# Nanobody variants against a cyanobacterial pentapeptide repeat protein

The nanobody covered a mixed surface on its target, a pentapeptide repeat-containing protein from Cyanobacteriota. One part consisted of loops rich in asparagine, serine and glycine. The other, near the C-terminus, offered nonpolar side chains and an exposed strand edge.

Target sequence: MFNQPLHSARELLVRYRSGERAFKGAYLEGVNLQGTRLKRVNLIGANLIRADLSGANLYGANLSGADLSYANLKGTYLASANLTGANLNGTNQDEADFDGAIMPDGRIRWSGLEPTEYRSAS

Starting nanobody: EVQLVESGGGVVQPGGSLRLSCAASGFTISNHQMYWYRQAAGIERELIATIIDEDFTPYVDSVKGRFTISRDNSENTMYLQMNSLRAEDTGLYYCARIDLHSSVVIYWGQGTLVTVSS

Computed backbone of the complex, before any changes:
Amino acid sequence: MFNQPLHSARELLVRYRSGERAFKGAYLEGVNLQGTRLKRVNLIGANLIRADLSGANLYGANLSGADLSYANLKGTYLASANLTGANLNGTNQDEADFDGAIMPDGRIRWSGLEPTEYRSAS
Amino acid sequence: EVQLVESGGGVVQPGGSLRLSCAASGFTISNHQMYWYRQAAGIERELIATIIDEDFTPYVDSVKGRFTISRDNSENTMYLQMNSLRAEDTGLYYCARIDLHSSVVIYWGQGTLVTVSS
């Protein structure tokens, strides 16, 4: 079991390619992840301050509570990502795709498909 | 079948406290990120808090320091402790499970009403 915070883009990518998806609390401030493929990665609570995620594929990623302040999200694919409580202050979001994502305030952004909703029986 | 049952709502004076419960059945609550939303009359539901585990529980600014989300995995139940309640906290409170796969699926409880009035 790996209990130490993750500190590098290279280590993240090596472990991701090996099949790992859980990187809760990773310390990735200022890292270059431009154009990387990180579908469905779990970066809950990660420090991504000033990270370059431009063009990265983060489809279905869990970024709940992550600090992405001042990150570059230009062209980042964040469809169906969970950004609940994430800090997006100062980010470049030009051309980013947030379709179906849970935004920091908990609203789900839609451009096409509405969610399927189930209500518990009364 | 996934079921969520909220309870613990009621009428309380400003400054009071309530503890809401969300009992889950049909799945193991510790395997999922869980959410509390609320809905005031005529307004769309708004997020209050989410829990992944006890160390990562983001809150919206309007409730930080007053509300605490938690869960008891042995009871398969999530909680919302609400302190220092204000009139603007009045509304119908829902717990939810949201699955983010190729499509978004949301499971809602029936809601429990919280009324804060002087």

All structures and effects described here came from computational prediction, not measurement, and real binding may differ. Residues are numbered sequentially along each chain, without an antibody numbering scheme. Each variant was built on and compared with the reference, meaning the best design up to that point.

## 1. L100->D

In the L100->D variant, predicted binding was weaker than in the reference. L100, in CDR3, had rested against target N82 and I102, and with aspartate the binder could not be placed reliably. A charge was probably a poor replacement for a nonpolar side chain beside an isoleucine.

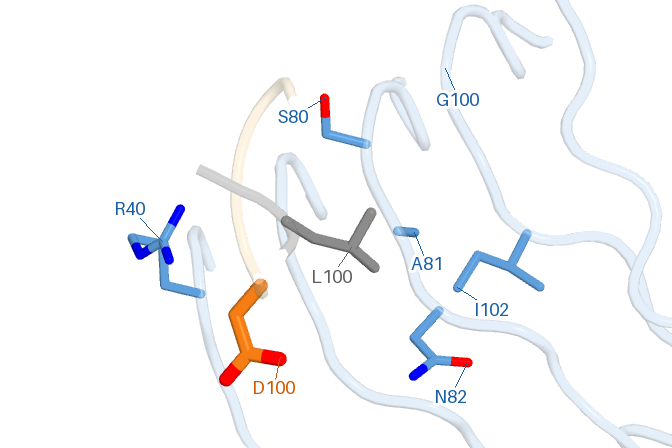
L100->D laid onto the reference pose near target N82 and I102, with the old side chain gray, the new one orange and target residues blue. Dashes in these pictures mark polar contacts in a single prediction; a bond that most other predictions lack is treated as absent in the text.

## 2. I106->L

The computed verdict on I106->L was reduced binding. This CDR3 isoleucine had packed against target I108, P115 and E117 while its backbone paired with target T116 and Y118. Leucine left the binding mode uncertain. Since the two are isomers, shape may have mattered: isoleucine branches next to the backbone, which suits an extended strand.

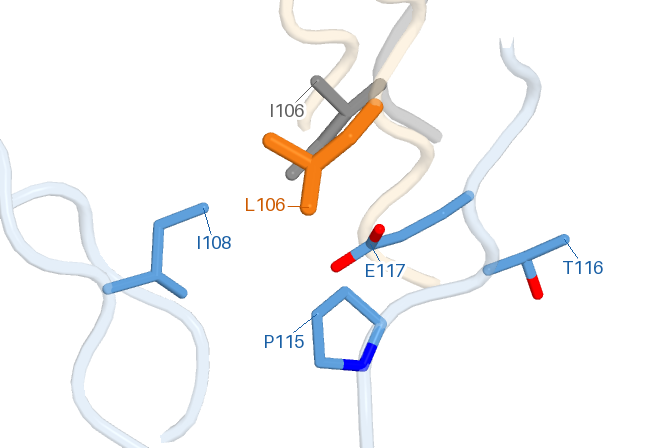
I106->L beside target I108, P115, T116 and E117.

## 3. Y35->L

The modelled interaction between the target and the Y35->L variant suffered. In CDR1, Y35 had hydrogen-bonded to target N82 and lain against target T84 and I102. No dependable complex emerged with leucine, which lacks the hydroxyl and probably could not match the ring's reach.

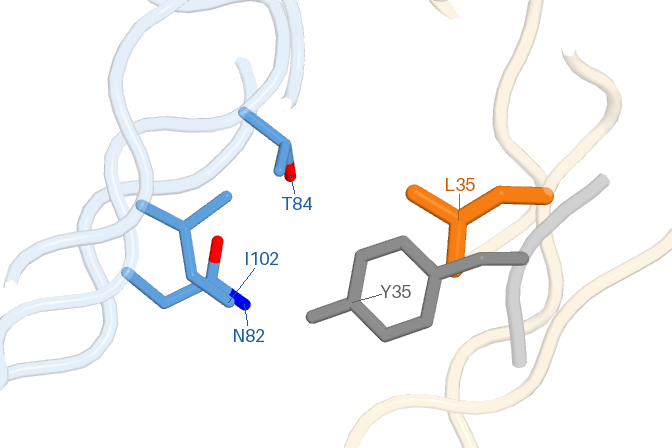
Y35->L with target N82, T84 and I102.

## 4. Y35->P

The binder was changed by Y35->P, and predicted binding was impaired. Proline removed the ring and hydroxyl that had met target T84, I102 and N82, and the binder's position became unclear. It may also have strained the backbone, though losing tyrosine could account for both results at this site.

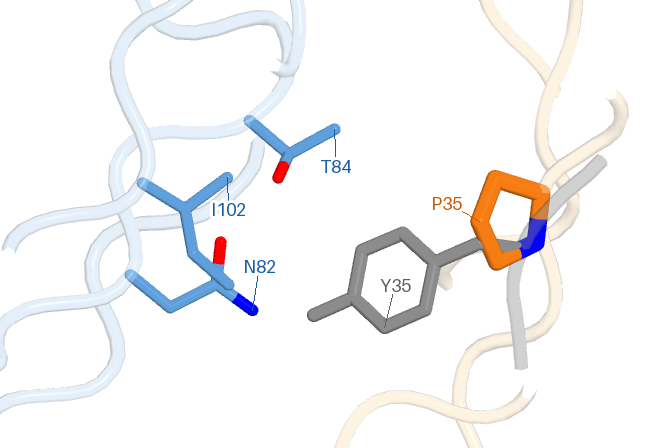
Y35->P facing target N82, T84 and I102.

## 5. V104->D

Carrying V104->D, the modelled complex appeared less stable than the reference. V104 of CDR3 had touched target W110 and P115 and shared a backbone hydrogen bond with target T116. The variant gave no trustworthy arrangement, plausibly because these nonpolar neighbours could not compensate a carboxylate for lost water.

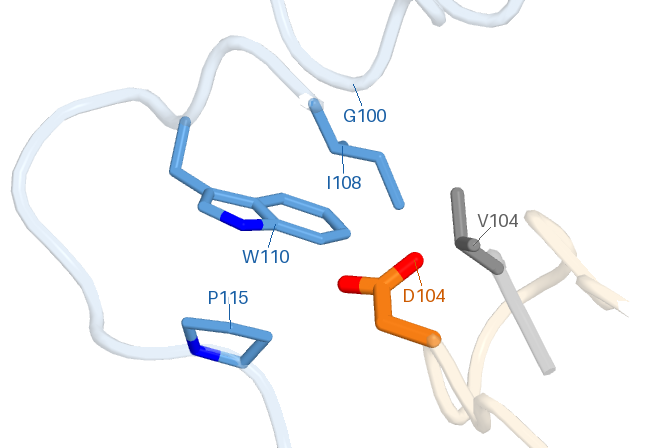
V104->D near target G100, I108, W110 and P115.

## 6. V104->I

In the V104->I variant, binding was predicted to be about as strong as in the reference. Isoleucine kept valine's contacts and also reached target G100 and I108, while binder Q3 lost its hydrogen bond to the backbone of target A121. The extra packing brought no net benefit, so the starting design remained the reference.

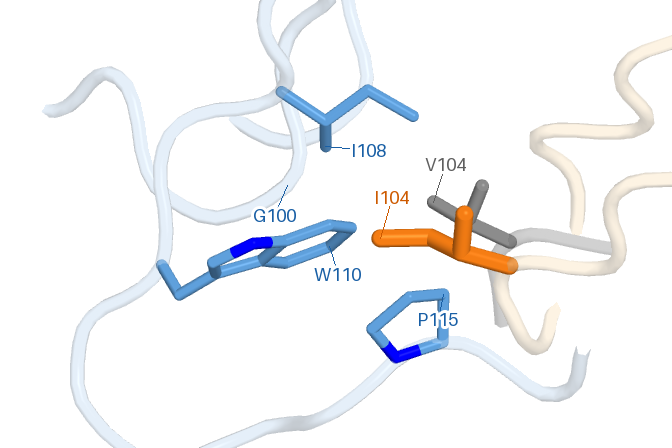
V104->I among target G100, I108, W110 and P115.

## 7. S102->P

The verdict on S102->P was greatly improved predicted binding. Serine and proline alike only grazed target Y59 from this CDR3 position. Next door, binder H101 gained contact with target R40, while binder Q3 let go of target S120 and A121.

These changes hardly explained so large a gain. Proline restricts backbone rotation and may have held the loop in a suitable shape. The variant became the reference.

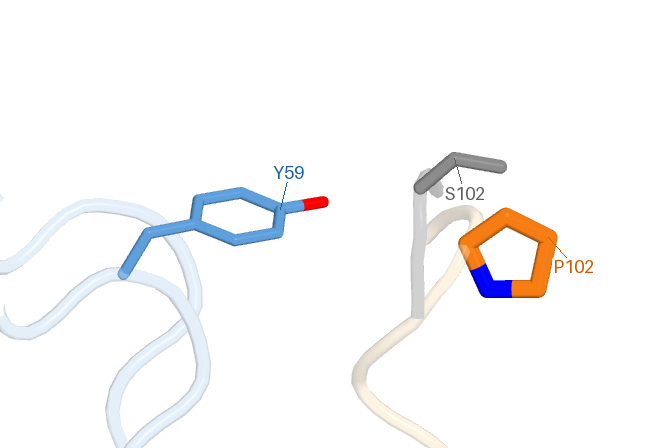
S102->P next to target Y59.

## 8. H101->G

With H101->G, the computed interaction benefited. The CDR3 histidine had leaned on target R40 and G60 and hydrogen-bonded to the backbone of the latter. Glycine gave up those contacts, and its own backbone bonded to target S80. Having no side chain perhaps let the loop turn more easily or settle closer. G101 was carried forward with P102.

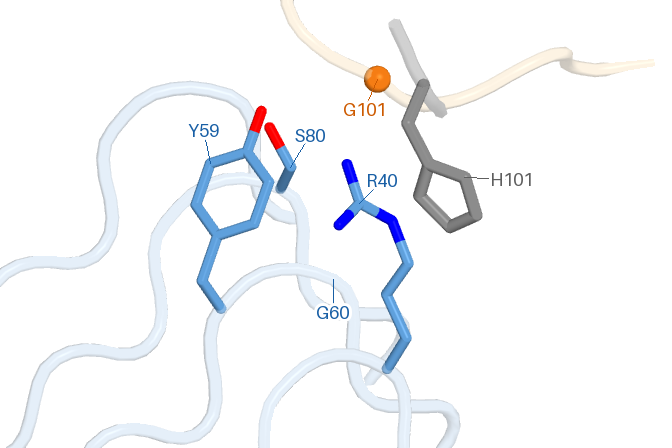
H101->G with target R40, Y59, G60 and S80.

## 9. T50->L, L100->M and I106->Y

The binder received T50->L, L100->M and I106->Y together, and predicted binding was severely impaired. T50 in CDR2 had contacted target T84, L100 had met target N82 and I102, and I106 had sat against target I108, P115 and E117. No reliable placement was found for the variant. Larger side chains may have crowded these sites, but this variant could not separate their effects.

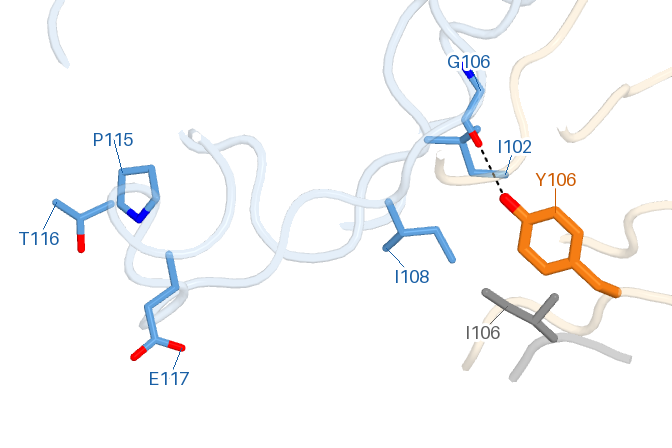
The I106->Y mutation near target I108, P115, T116 and E117.

## 10. V104->P

Carrying V104->P, the complex was computed to be less stable than the reference. Binder V104 now lay against target G100, I108 and P115. Proline touched target W110 and P115 and kept the backbone bond to target T116, but no longer reached G100 or I108. Binder G101 also lost its bond to target S80, suggesting that the ring had disturbed the neighbouring loop.

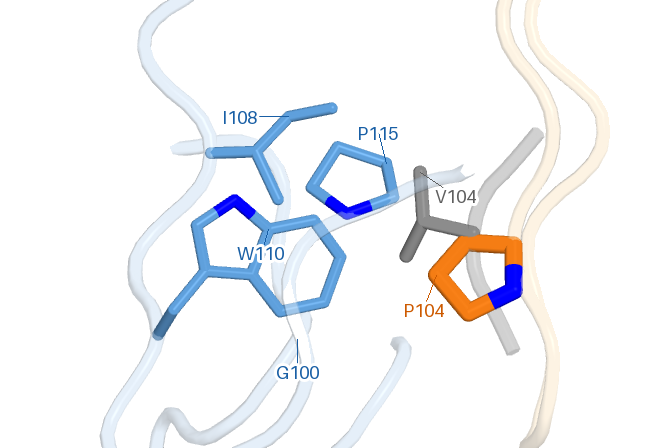
V104->P beside target G100, I108, W110 and P115.

## 11. Q33->I

In the Q33->I variant, the expected hold on the target was weaker than in the reference. The CDR1 glutamine had hydrogen-bonded to target N62, S64 and N82. Isoleucine merely brushed N62 and N82, and binder Y35 lost contact with target T84. This polar patch seemed to favor an amide, which can both donate and accept hydrogen bonds.

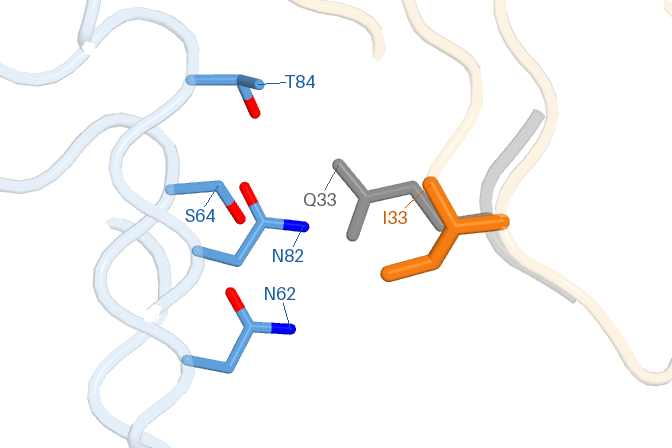
Q33->I with target N62, S64, N82 and T84.

## 12. L100->M

For L100->M alone, the verdict was sharply reduced predicted binding. Methionine stayed against target I102 but exchanged target N82 for S80 and A101. Nonpolar character was evidently not enough, and leucine's compact, branched shape probably fitted better than a long, flexible chain. This mutation might have sufficed to cause the drop in variant 9, although that did not show its companions to be harmless.

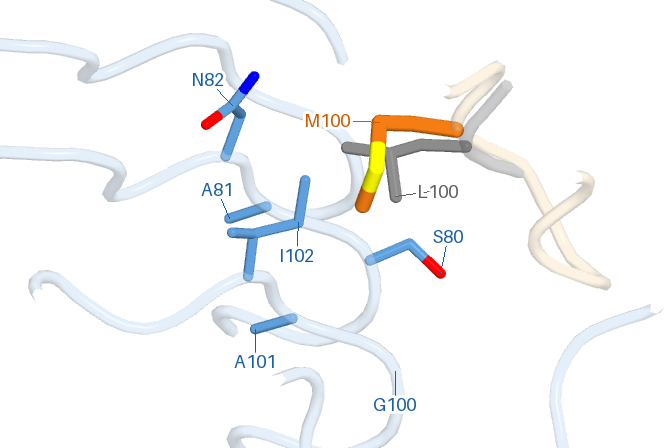
L100->M among target S80, N82, A101 and I102.

## 13. F56->R, I106->F and Y107->N

With F56->R, I106->F and Y107->N, the modelled interaction suffered badly. F56 in CDR2 had covered target I44, G45, S64 and G65. In CDR3, I106 had lain along the target's strand edge and Y107 against target Y118. How the variant would sit remained unresolved. Losing aromatic surfaces and adding bulk at position 106 could each have contributed.

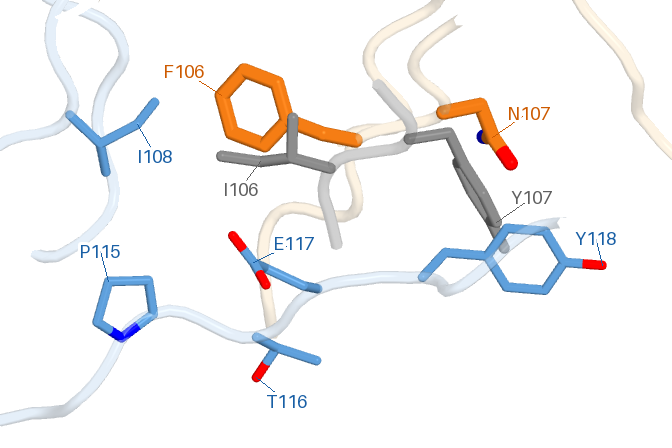
The I106->F and Y107->N mutations near target I108, P115, E117 and Y118.

## 14. I52->F, P58->Y and V105->T

The binder was changed by I52->F, P58->Y and V105->T, and predicted binding was enhanced. In CDR2, F52 kept isoleucine's contact with target I44 and reached target K24 in place of S64. Y58 settled onto target G85, which proline had only skimmed. In CDR3, T105 met target Y118 as valine had.

Aromatic rings can lie well against a lysine's carbon chain or an exposed glycine, which may explain the gain, but no mutation was tested alone. All three entered the reference.

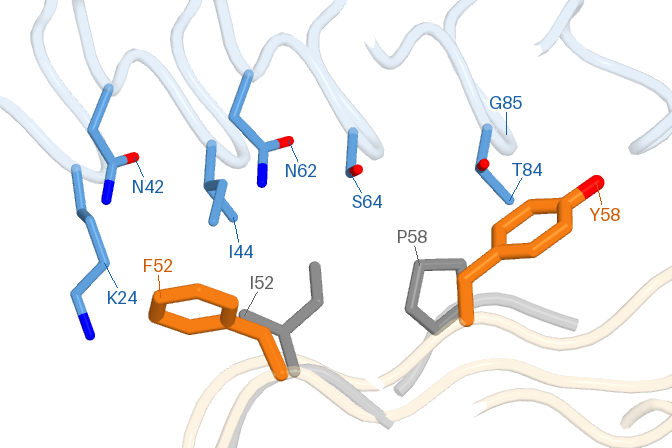
The I52->F and P58->Y mutations with target K24, I44 and G85.

## 15. Q33->H

Carrying Q33->H, the predicted complex appeared far less stable than the reference. Histidine kept the hydrogen bond to target N62 but lost those to target S64 and N82, and binder F52 came away from target K24. Taken with the isoleucine result, this suggested that glutamine's reach and bonding geometry mattered beyond polarity alone.

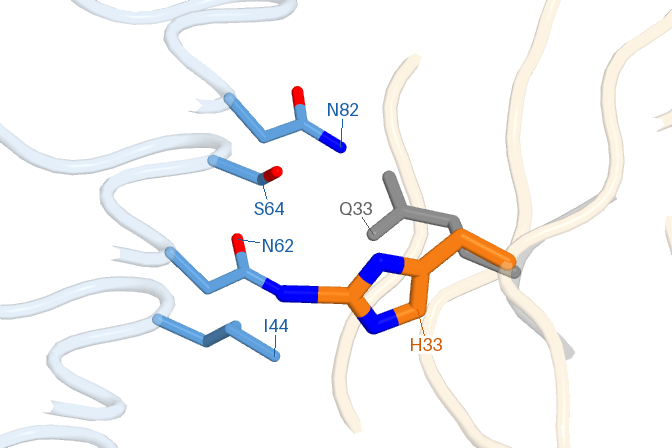
Q33->H near target I44, N62, S64 and N82.

## 16. D53->Y, L100->Y and I106->P

In the variant with D53->Y, L100->Y and I106->P, computed binding was much weaker than in the reference. In CDR2, Y53 replaced a salt bridge to target K24 with simple packing. Y100 left target I102, spreading over target G60, A61, N62 and N82 and hydrogen-bonding to N62. P106 made no lasting contact, and the backbone pairing with target T116 and Y118 at that position vanished, consistent with proline's missing amide hydrogen.

The binder also shifted. Its F56 gained target S64 and G65, and its G101 paired with the backbone of target S80. Binder L4, Y35 and R45 parted from target S120, I102 and the like-charged R119, respectively. Broken strand pairing was a plausible cause of the decline, though it was not isolated.

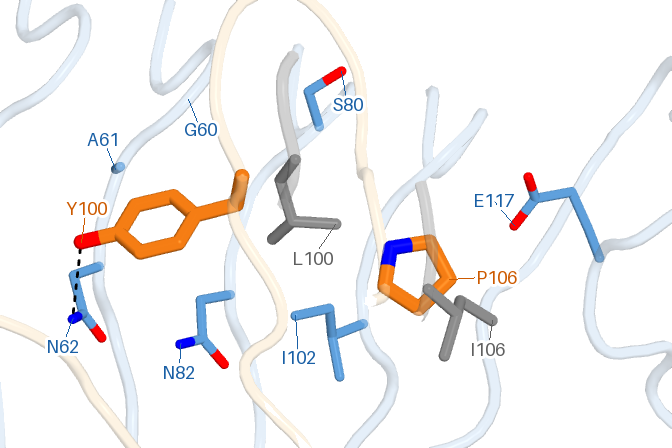
The L100->Y and I106->P mutations with target N62, N82, I102 and E117.

## The resulting design

Variant 14 was the best overall, with predicted binding far better than the start and a confidently modelled interface. It carried I52->F, P58->Y, H101->G, S102->P and V105->T.

Final nanobody: EVQLVESGGGVVQPGGSLRLSCAASGFTISNHQMYWYRQAAGIERELIATIFDEDFTYYVDSVKGRFTISRDNSENTMYLQMNSLRAEDTGLYYCARIDLGPSVTIYWGQGTLVTVSS

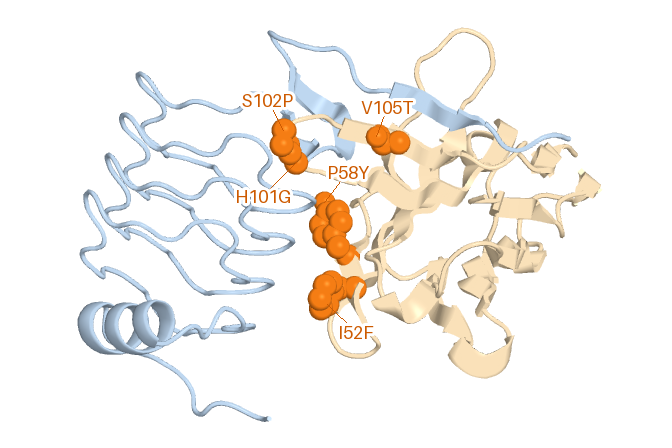
The whole final complex, with the target pale blue, the binder pale orange and side chains that differ from the start as orange spheres.

## What the predictions favored

The predictions favored a binder that paired with the target's C-terminal strand, using the backbones of V104, I106 and framework W108 to meet target T116, Y118 and S120. The preferred side chains in CDR3 were branched and nonpolar: leucine at 100, valine or isoleucine at 104, and isoleucine at 106. Glycine at 101 and proline at 102 helped, probably through loop shape.

Against the target's polar loops, binder Q33 and Y35 supplied the favored hydrogen bonds. In CDR2, the best design set aromatic residues at 52, 56 and 58 around the salt bridge from D53 to target K24, although these positions were varied only in combinations.

The predictions argued against aspartate at binder positions 100 and 104, proline at 35 and 104 and probably 106, and replacing Q33 or Y35. Even the conservative L100->M and I106->L were disfavored, so this surface appeared to select for side-chain shape as well as chemistry.